# Designing a nanobody against an HCP-like protein

The target is an HCP-like protein from Diversispora epigaea.

Target sequence: MCYEDGIGTIKDEEKAFQWYLKSAEGGYSNAQFNLAVCYDNGIGTIKDEEKTFQWYLKSAEGGDIKGQCNLAICYDNGIGTIKDEEKAFQWYLKSAEGGILKDNTILPYVMIMGLEP

Starting nanobody, numbered sequentially rather than by an antibody scheme: EVQLVESGGGLVQAGGFLRLSCELRGSPFGDSIDAWFRQAPGKEREFVAGMYYNTYYAEFVKGRFTISRDNAKSTVYLQMSSLKPEDTAIYFCARLDPPEGRISGYLYLYWGRGTQVTVSS

Here is the predicted structure of the unmutated complex.
């Protein structure tokens, strides 16, 4: 939610965005993931689907499992890219392989940055 | 609790056929990714076939295996034909549940215990 002035929520979001931008430009894949979330949801910035895709791609290629999952979502839904089910499928698999425990125990695991209820 | 139960493995002669089944319990059957993987002795686990809205096959099995599902039975199948000794492996089914909506996060990933397929010359 955007406010014109004086509301701590907006200023906190802008500070968070600037921090993620600095860290993401420094090459940290988890920060690149968080920056993409900011563009995806308009947190501290205006929503931008092309930047959302680009930063999820960088995060995913850097090995961040959440970035890989959300890159797959971008291809699945055409967010900042042309819809591509095959690439979505491949990136979903890669994200899932990163979350596998050594003994094939099924663990319900949900970690969602920027999740709405 | 989500459980995947494989069945249908066994010993078969080269050129033969088998149908593997993977019954999914404890989760809605639908817009999920279902897949089969295999692991031969001394090798890494490898993708065999997968199903989302379309089907996908590894190059080595395309044309010989068919993935399908029966939503009424919550079951995913791998129909295997023209089996070769190189297909000998433990076959695992897997289910990936993408996050609902446009939500960032991890997938839920579920594995079965595997079923042995042995193809003799």
């Amino acid at each position: 939610m955007c406010y014109e002035d004086g509301i701590g929520t907006i200023k906190d979001e802008e500070k968070a965005f600037q921090w993620y931008l600095k860290s993401a430009e420094g090459g940290y894949s988890n920060a690149q993931f968080n920056l993409a979330v900011c563009y995806d949801n308009g947190i501290g910035t205006i929503k931008d689907e092309e930047k959302t895709f680009q930063w999820y791609l960088k995060s995913a290629e850097g090995g961040d499992i959440k970035g890989q999952c959300n890159l797959a979502i971008c291809y699945d839904n055409g967010i900042g890219t042309i819809k591509d089910e095959e690439k979505a499928f491949q990136w979903y698999l890669k994200s899932a392989e990163g979350g596998i425990l050594k003994d094939n125990t099924i663990l319900p695991y949900v970690m969602i940055m920027g999740l709405e209820p | 609790e989500v459980q995947l139960v494989e069945s249908g493995g066994g010993l078969v002669q080269a050129g033969g056929f088998l149908r593997l089944s993977c019954e999914l319990r404890g989760s809605p059957f639908g817009d999920s990714i279902d897949a089969w993987f295999r692991q031969a002795p001394g090798k890494e686990r490898e993708f065999v076939a997968g199903m989302y809205y379309n089907t996908y096959y590894a190059e080595f099995v395309k044309g010989r295996f068919t993935i399908s599902r029966d939503n009424a039975k919550s079951t995913v199948y791998l129909q295997m034909s023209s089996l070769k000794p190189e297909d000998t492996a433990i076959y695992f089914c897997a289910r990936l549940d993408p996050p609902e909506g446009r939500i960032s996060g991890y997938l839920y990933l579920y594995w079965g215990r595997g079923t042995q397929v042995t193809v003799s010359s």

All structures and binding effects here are computed predictions, not laboratory measurements.

## 1. L96D

Leu96 in the nanobody's CDR3 packs against the target's Leu93 and Ala96. With aspartate there, predicted affinity decreases. The mutant has no reliable binding pose, but the likely problem is the cost of stripping water from a charge placed against nonpolar side chains.

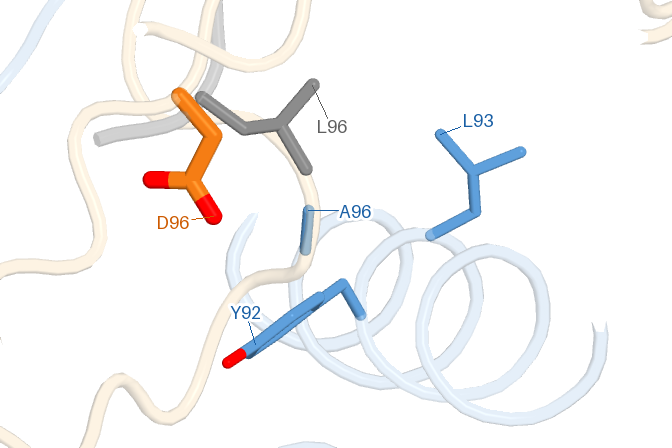
L96D overlaid on the parent's pose near target Tyr92, Leu93 and Ala96, with the old side chain gray, the new one orange and target residues blue. These views use one predicted model apiece and draw its polar contacts as dashes; a bond that most other predictions lack is treated as absent in the text.

## 2. Y53E

Tyr53 in CDR2 rests against target Glu85 and hydrogen-bonds to it through the backbone. Glutamate is predicted to be tolerated, with no gain over the parent sequence. The backbone bond survives despite the neighboring like charges, suggesting that it matters more than the ring.

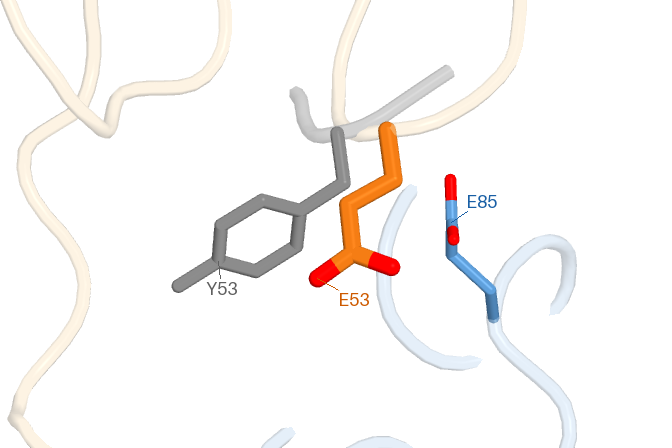
Y53E beside target Glu85.

## 3. Y56G

The nanobody's Tyr56, also in CDR2, hydrogen-bonds to target Glu85 and packs against Glu85, Glu86 and Phe89. The glycine mutant is predicted to bind much more weakly. No dependable pose emerges. Removing the side chain probably costs both polar and nonpolar contacts, and may loosen the backbone.

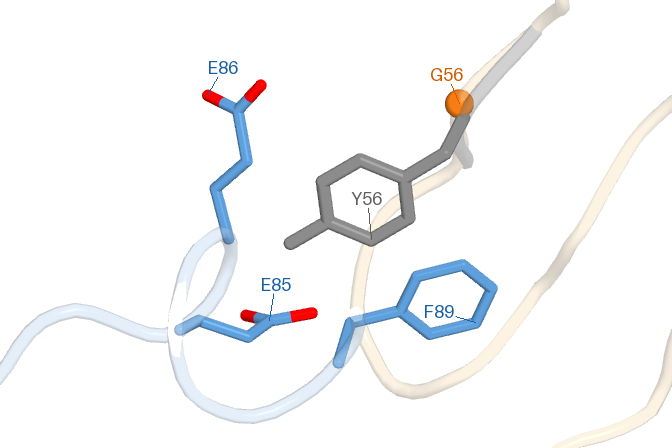
Y56G overlaid on the parent's pose, with target Glu85, Glu86 and Phe89.

## 4. Y106D

Tyr106 in CDR3 lies against Tyr109 and Met111 in a target loop. Aspartate leaves predicted affinity about the same. The pose shifts and Asp106 makes no lasting contact, so the original packing seems dispensable.

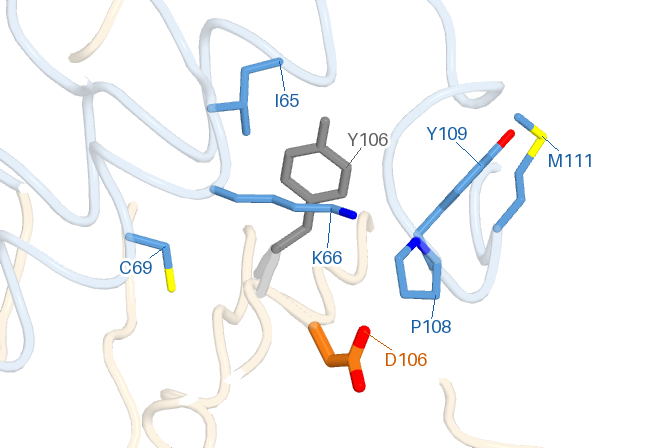
Y106D with target Ile65, Lys66, Cys69, Pro108, Tyr109 and Met111.

## 5. Y52D

Tyr52 in CDR2 hydrogen-bonds to target Asp76 and packs against Asp76, Glu85 and Tyr92. Predicted affinity falls sharply with aspartate. The mutant's placement is uncertain, but it plausibly suffers twice, losing the tyrosine's contacts and bringing negative charge near two acidic target residues.

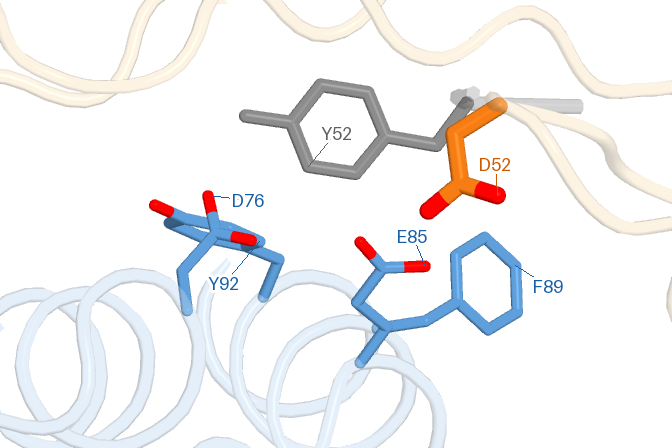
Y52D with target Asp76, Glu85, Phe89 and Tyr92.

## 6. Y52V

Valine now replaces the same tyrosine, the partner of target Asp76, Glu85 and Tyr92. This mutant is a poorer predicted binder than the parent sequence, though the drop is smaller than with aspartate. It too lacks a reliable pose. Since valine is neutral, repulsion cannot be the whole story, and tyrosine's reach and hydroxyl probably matter.

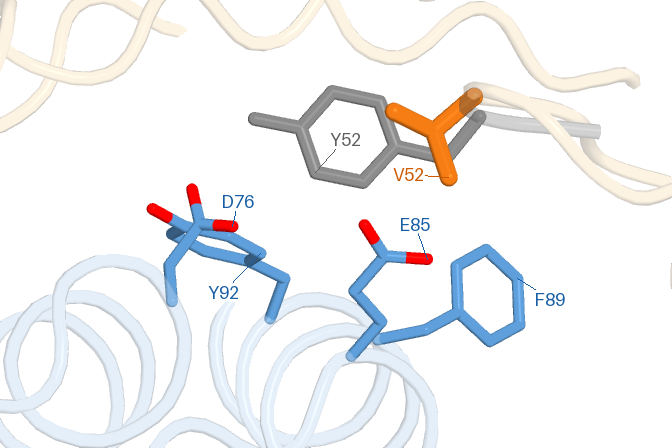
Y52V with target Asp76, Glu85, Phe89 and Tyr92.

## 7. I33T

Ile33 in CDR1 packs against the target's Phe89 and Tyr92. Threonine is predicted to be severely damaging, and the model finds no convincing pose. Both side chains are beta-branched, but threonine is smaller and polar, so it presumably covers these aromatic rings poorly.

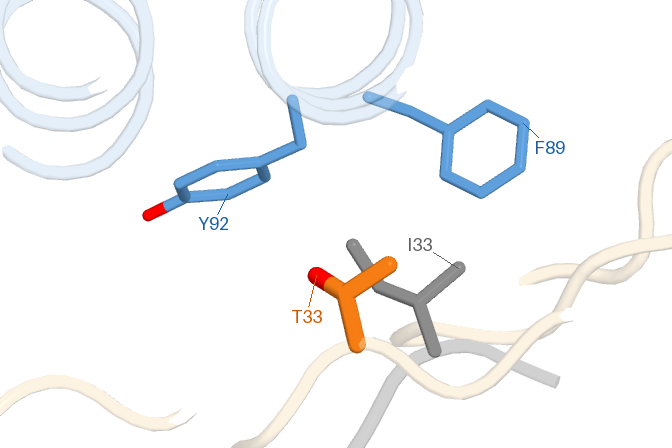
I33T with target Phe89 and Tyr92.

## 8. Y106V

This mutation puts valine in place of the CDR3 tyrosine that contacts target Tyr109 and Met111. Predicted affinity is essentially unchanged. In a shifted pose, Val106 only grazes target Pro108 and Tyr109. Together with the aspartate result, this suggests a permissive position.

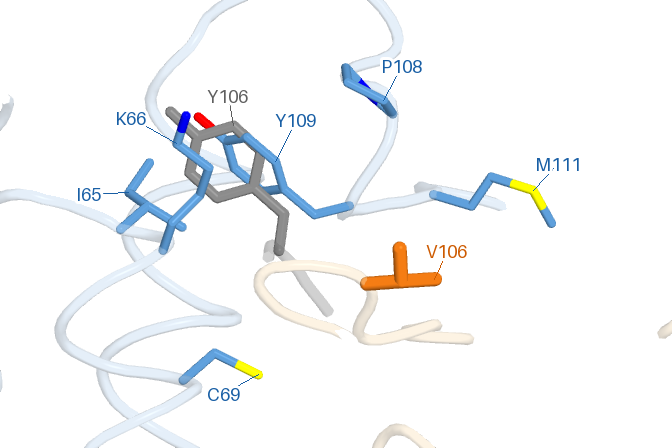
Y106V with target Ile65, Lys66, Cys69, Pro108, Tyr109 and Met111.

## 9. L109W

Leu109 in CDR3 sits against target Ala96. With tryptophan, predicted affinity is lower. There is no trustworthy pose to inspect, but the bulky indole may not fit where leucine meets the target helix.

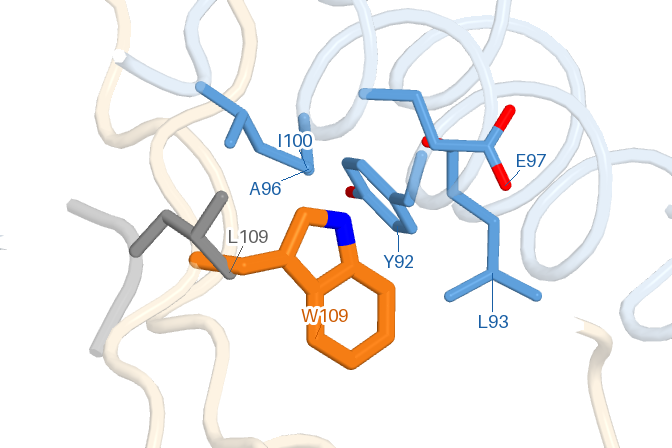
L109W overlaid on the parent's pose, with target Tyr92, Leu93, Ala96, Glu97 and Ile100.

## 10. Y53D

Aspartate replaces Tyr53, which packs against target Glu85 and bonds to it through the backbone. The mutant is predicted to bind more weakly and has no well-defined pose. Charge alone does not explain this, given the glutamate result. Perhaps the shorter aspartate holds its charge too near the backbone bond, whereas glutamate can bend away.

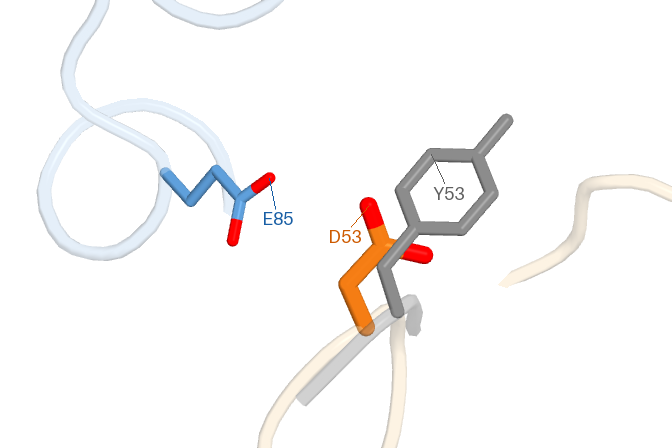
Y53D beside target Glu85.

## 11. L107M

Leu107 in CDR3 packs against target Cys69, Tyr92, Ser95 and Ala96. Methionine makes little difference to predicted affinity, and the parent sequence is retained. Met107 keeps Cys69 and Tyr92 as the pose shifts. Elsewhere, framework Phe37 meets target Glu97, while the nanobody's Leu96 leaves target Leu93. A flexible hydrophobic side chain apparently substitutes adequately.

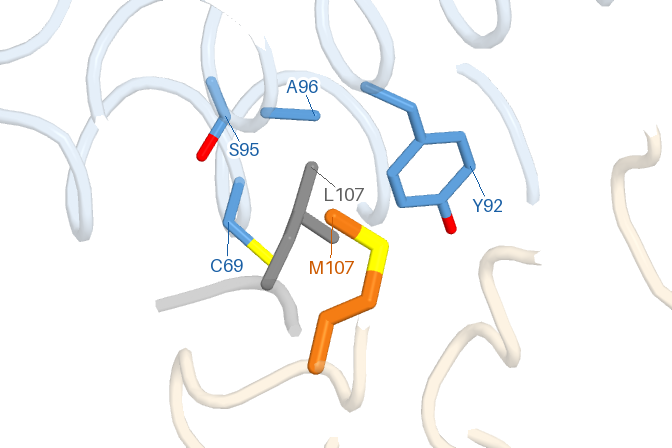
L107M with target Cys69, Tyr92, Ser95 and Ala96.

## 12. P98I

Pro98 in CDR3 packs against target Tyr92. Isoleucine greatly increases predicted affinity, and this mutant becomes the parent sequence.

Ile98 still contacts Tyr92, but the pose changes around it. The nanobody's Arg102 gains packing against target Asp40, and its Ile103 packs against target Cys69 and forms a backbone hydrogen bond to Asn70. In exchange, nanobody Tyr56, Leu96 and Pro99 lose packing against target Glu85, Leu93 and Cys69, respectively. Removing proline's backbone constraint probably lets CDR3 settle into a better fit while position 98 stays hydrophobic.

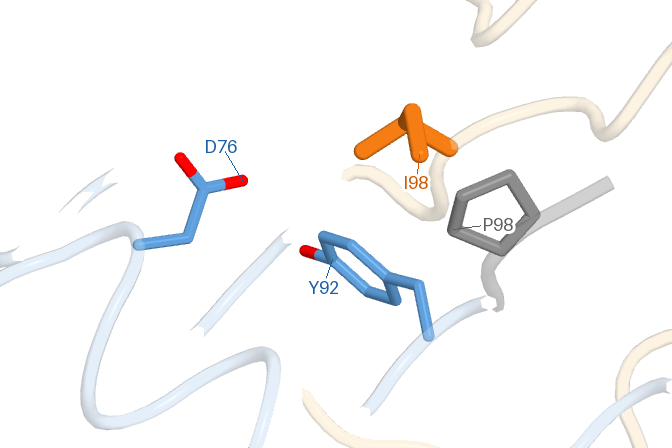
P98I with target Asp76 and Tyr92.

## 13. G101S

In the new parent sequence, Gly101 of CDR3 just brushes target Ile73. Serine lowers predicted affinity. Ser101 makes no steady contact, and the pose shifts: nanobody Pro99 regains target Cys69, but Ile103 loses both its Cys69 packing and its bond to Asn70. Glycine may permit a backbone turn that holds Ile103 in place.

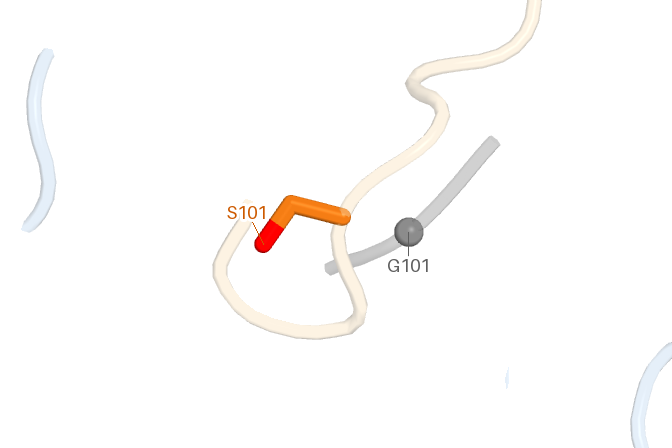
Close-up of G101S, with no target residue near enough to be drawn.

## 14. Y108W

Tyr108 in CDR3 makes only glancing contact with target Gly99. The tryptophan mutant is a poorer predicted binder. Trp108 does pack against target Lys102 in a shifted pose, so the contacts do not explain the decrease.

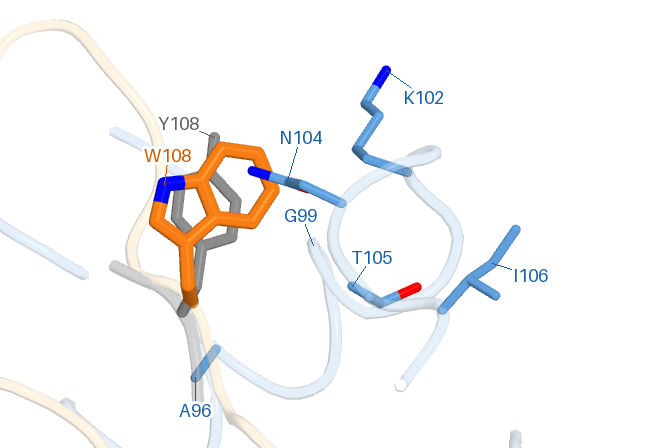
Y108W with target Ala96, Gly99, Lys102, Asn104, Thr105 and Ile106.

## 15. I103L

Ile103 in CDR3 packs against target Cys69 and bonds through its backbone to Asn70. Leucine is predicted to be damaging. Leu103 only skims target Asn70 and Ile73. As the pose moves, nanobody Tyr106 loses target Ile65 and framework Phe37 picks up target Leu93. The two isomers are similarly hydrophobic, so isoleucine's branching near the backbone is probably what suits this site.

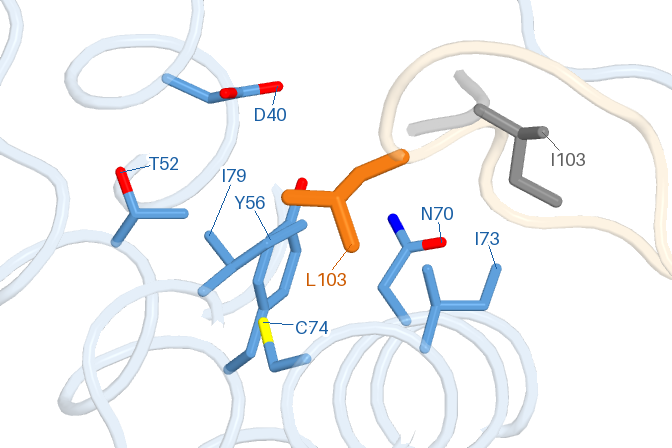
I103L, with the parent overlaid on the mutant's pose, near target Asp40, Thr52, Tyr56, Asn70, Ile73, Cys74 and Ile79.

## 16. Y52H

In this parent sequence, Tyr52 hydrogen-bonds to target Asp76 and packs against Asp76 and Glu85. With histidine, predicted affinity is much lower. His52 makes only faint contact with target Asp76 and Phe89, and the pose shifts. The nanobody's Tyr53 and Asn54 lose their backbone bonds to target Glu85, and Asn54 loses its packing there too. The longer tyrosine appears to position this whole stretch of CDR2.

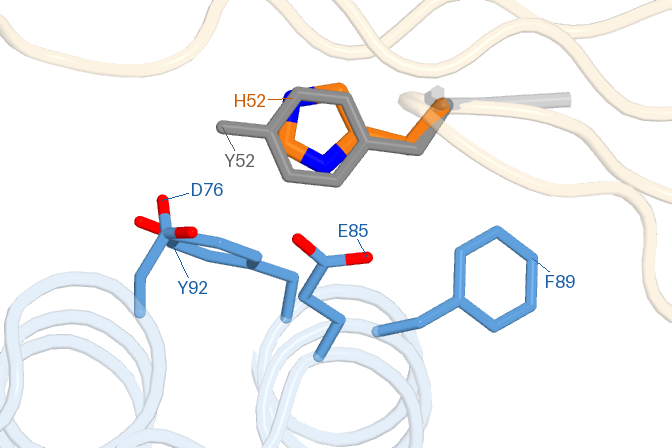
Y52H with target Asp76, Glu85, Phe89 and Tyr92.

## 17. G50Y

Gly50 in CDR2 lightly touches target Phe89. Introducing tyrosine causes a large decrease in predicted affinity. Tyr50 packs against Phe89, and nanobody Tyr56 regains packing with target Glu85. However, in the shifted pose, nanobody Ile33, Phe47 and Tyr56 lose target Tyr92, Leu93 and Phe89, respectively. The new ring seems to crowd out established contacts.

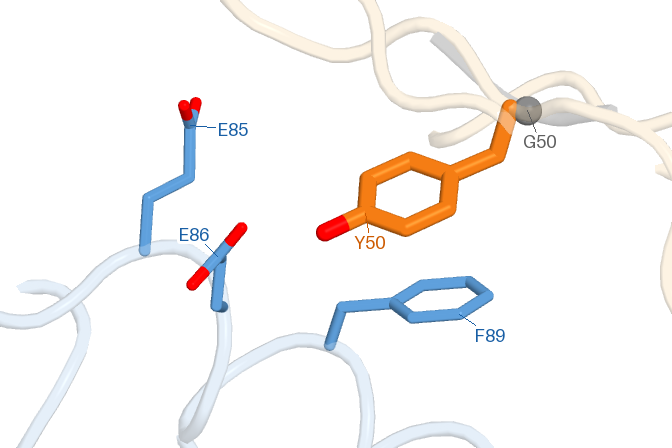
G50Y with target Glu85, Glu86 and Phe89.

## 18. Y110D

Tyr110 in CDR3 has no consistent contact with the target. Aspartate is predicted to be advantageous, so it joins P98I in the parent sequence. Asp110 makes no consistent contact either, leaving the gain unexplained by the interface. An indirect effect on the loop's shape is possible.

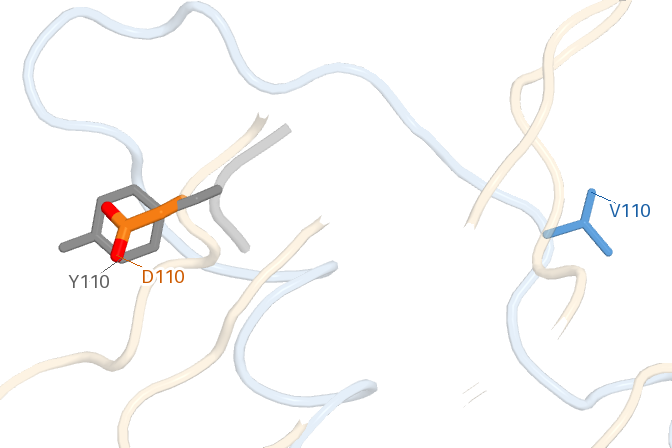
The nanobody's Y110D with target Val110.

## 19. Y52H

Histidine again replaces Tyr52, which bonds to target Asp76 and packs against Asp76 and Glu85, this time in the P98I/Y110D background. Predicted affinity decreases, though less steeply than before. His52 only grazes target Asp76, Phe89 and Tyr92, and the same Tyr53 and Asn54 contacts with Glu85 disappear. The nanobody's Asp31 also comes near the like-charged target Asp76. The repeated losses support a positioning role for Tyr52.

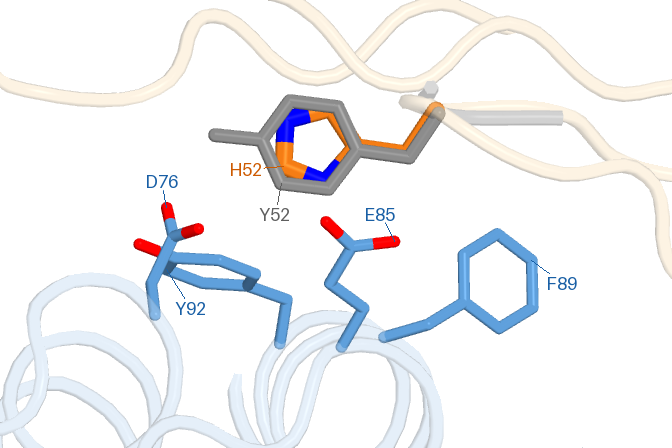
Y52H in the P98I/Y110D background, with target Asp76, Glu85, Phe89 and Tyr92.

## The best design and what the target wants

The best design is P98I/Y110D. It is predicted to bind much more tightly than the starting nanobody, with moderate confidence in the modelled interface.

Final sequence: EVQLVESGGGLVQAGGFLRLSCELRGSPFGDSIDAWFRQAPGKEREFVAGMYYNTYYAEFVKGRFTISRDNAKSTVYLQMSSLKPEDTAIYFCARLDIPEGRISGYLYLDWGRGTQVTVSS

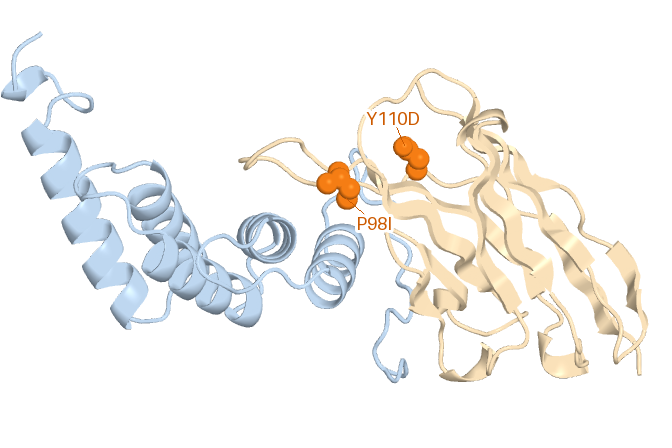
The final complex, with the target pale blue, the nanobody pale orange and the changed side chains as orange spheres.

The predictions favor hydrophobic cover for the target helix bearing Phe89, Tyr92, Leu93 and Ala96. The nanobody supplies this through Ile33, Phe47, Leu96, Ile98, Leu107 and Leu109, with methionine tolerated at 107. At the target's acidic Asp76 and Glu85, they favor tyrosines at nanobody positions 52 and 56, which combine packing with hydrogen bonds, supported by backbone bonds from positions 53 and 54.

In CDR3, the preferred arrangement has isoleucine rather than proline at 98, glycine at 101, and isoleucine at 103 against target Cys69 and Asn70. Aspartate is preferred to tyrosine at 110 for unclear reasons, and position 106 was permissive in the starting design. The final model also has a salt bridge from nanobody Arg102 to target Asp40, and framework contacts with target Tyr109, Val110 and Met111, though no mutant tests these directly.

The predictions argue against polar or charged replacements at nanobody positions 33 and 96, aspartate at 52 or 53, shorter side chains at 52 or 56, and extra bulk at 50, 108 or 109.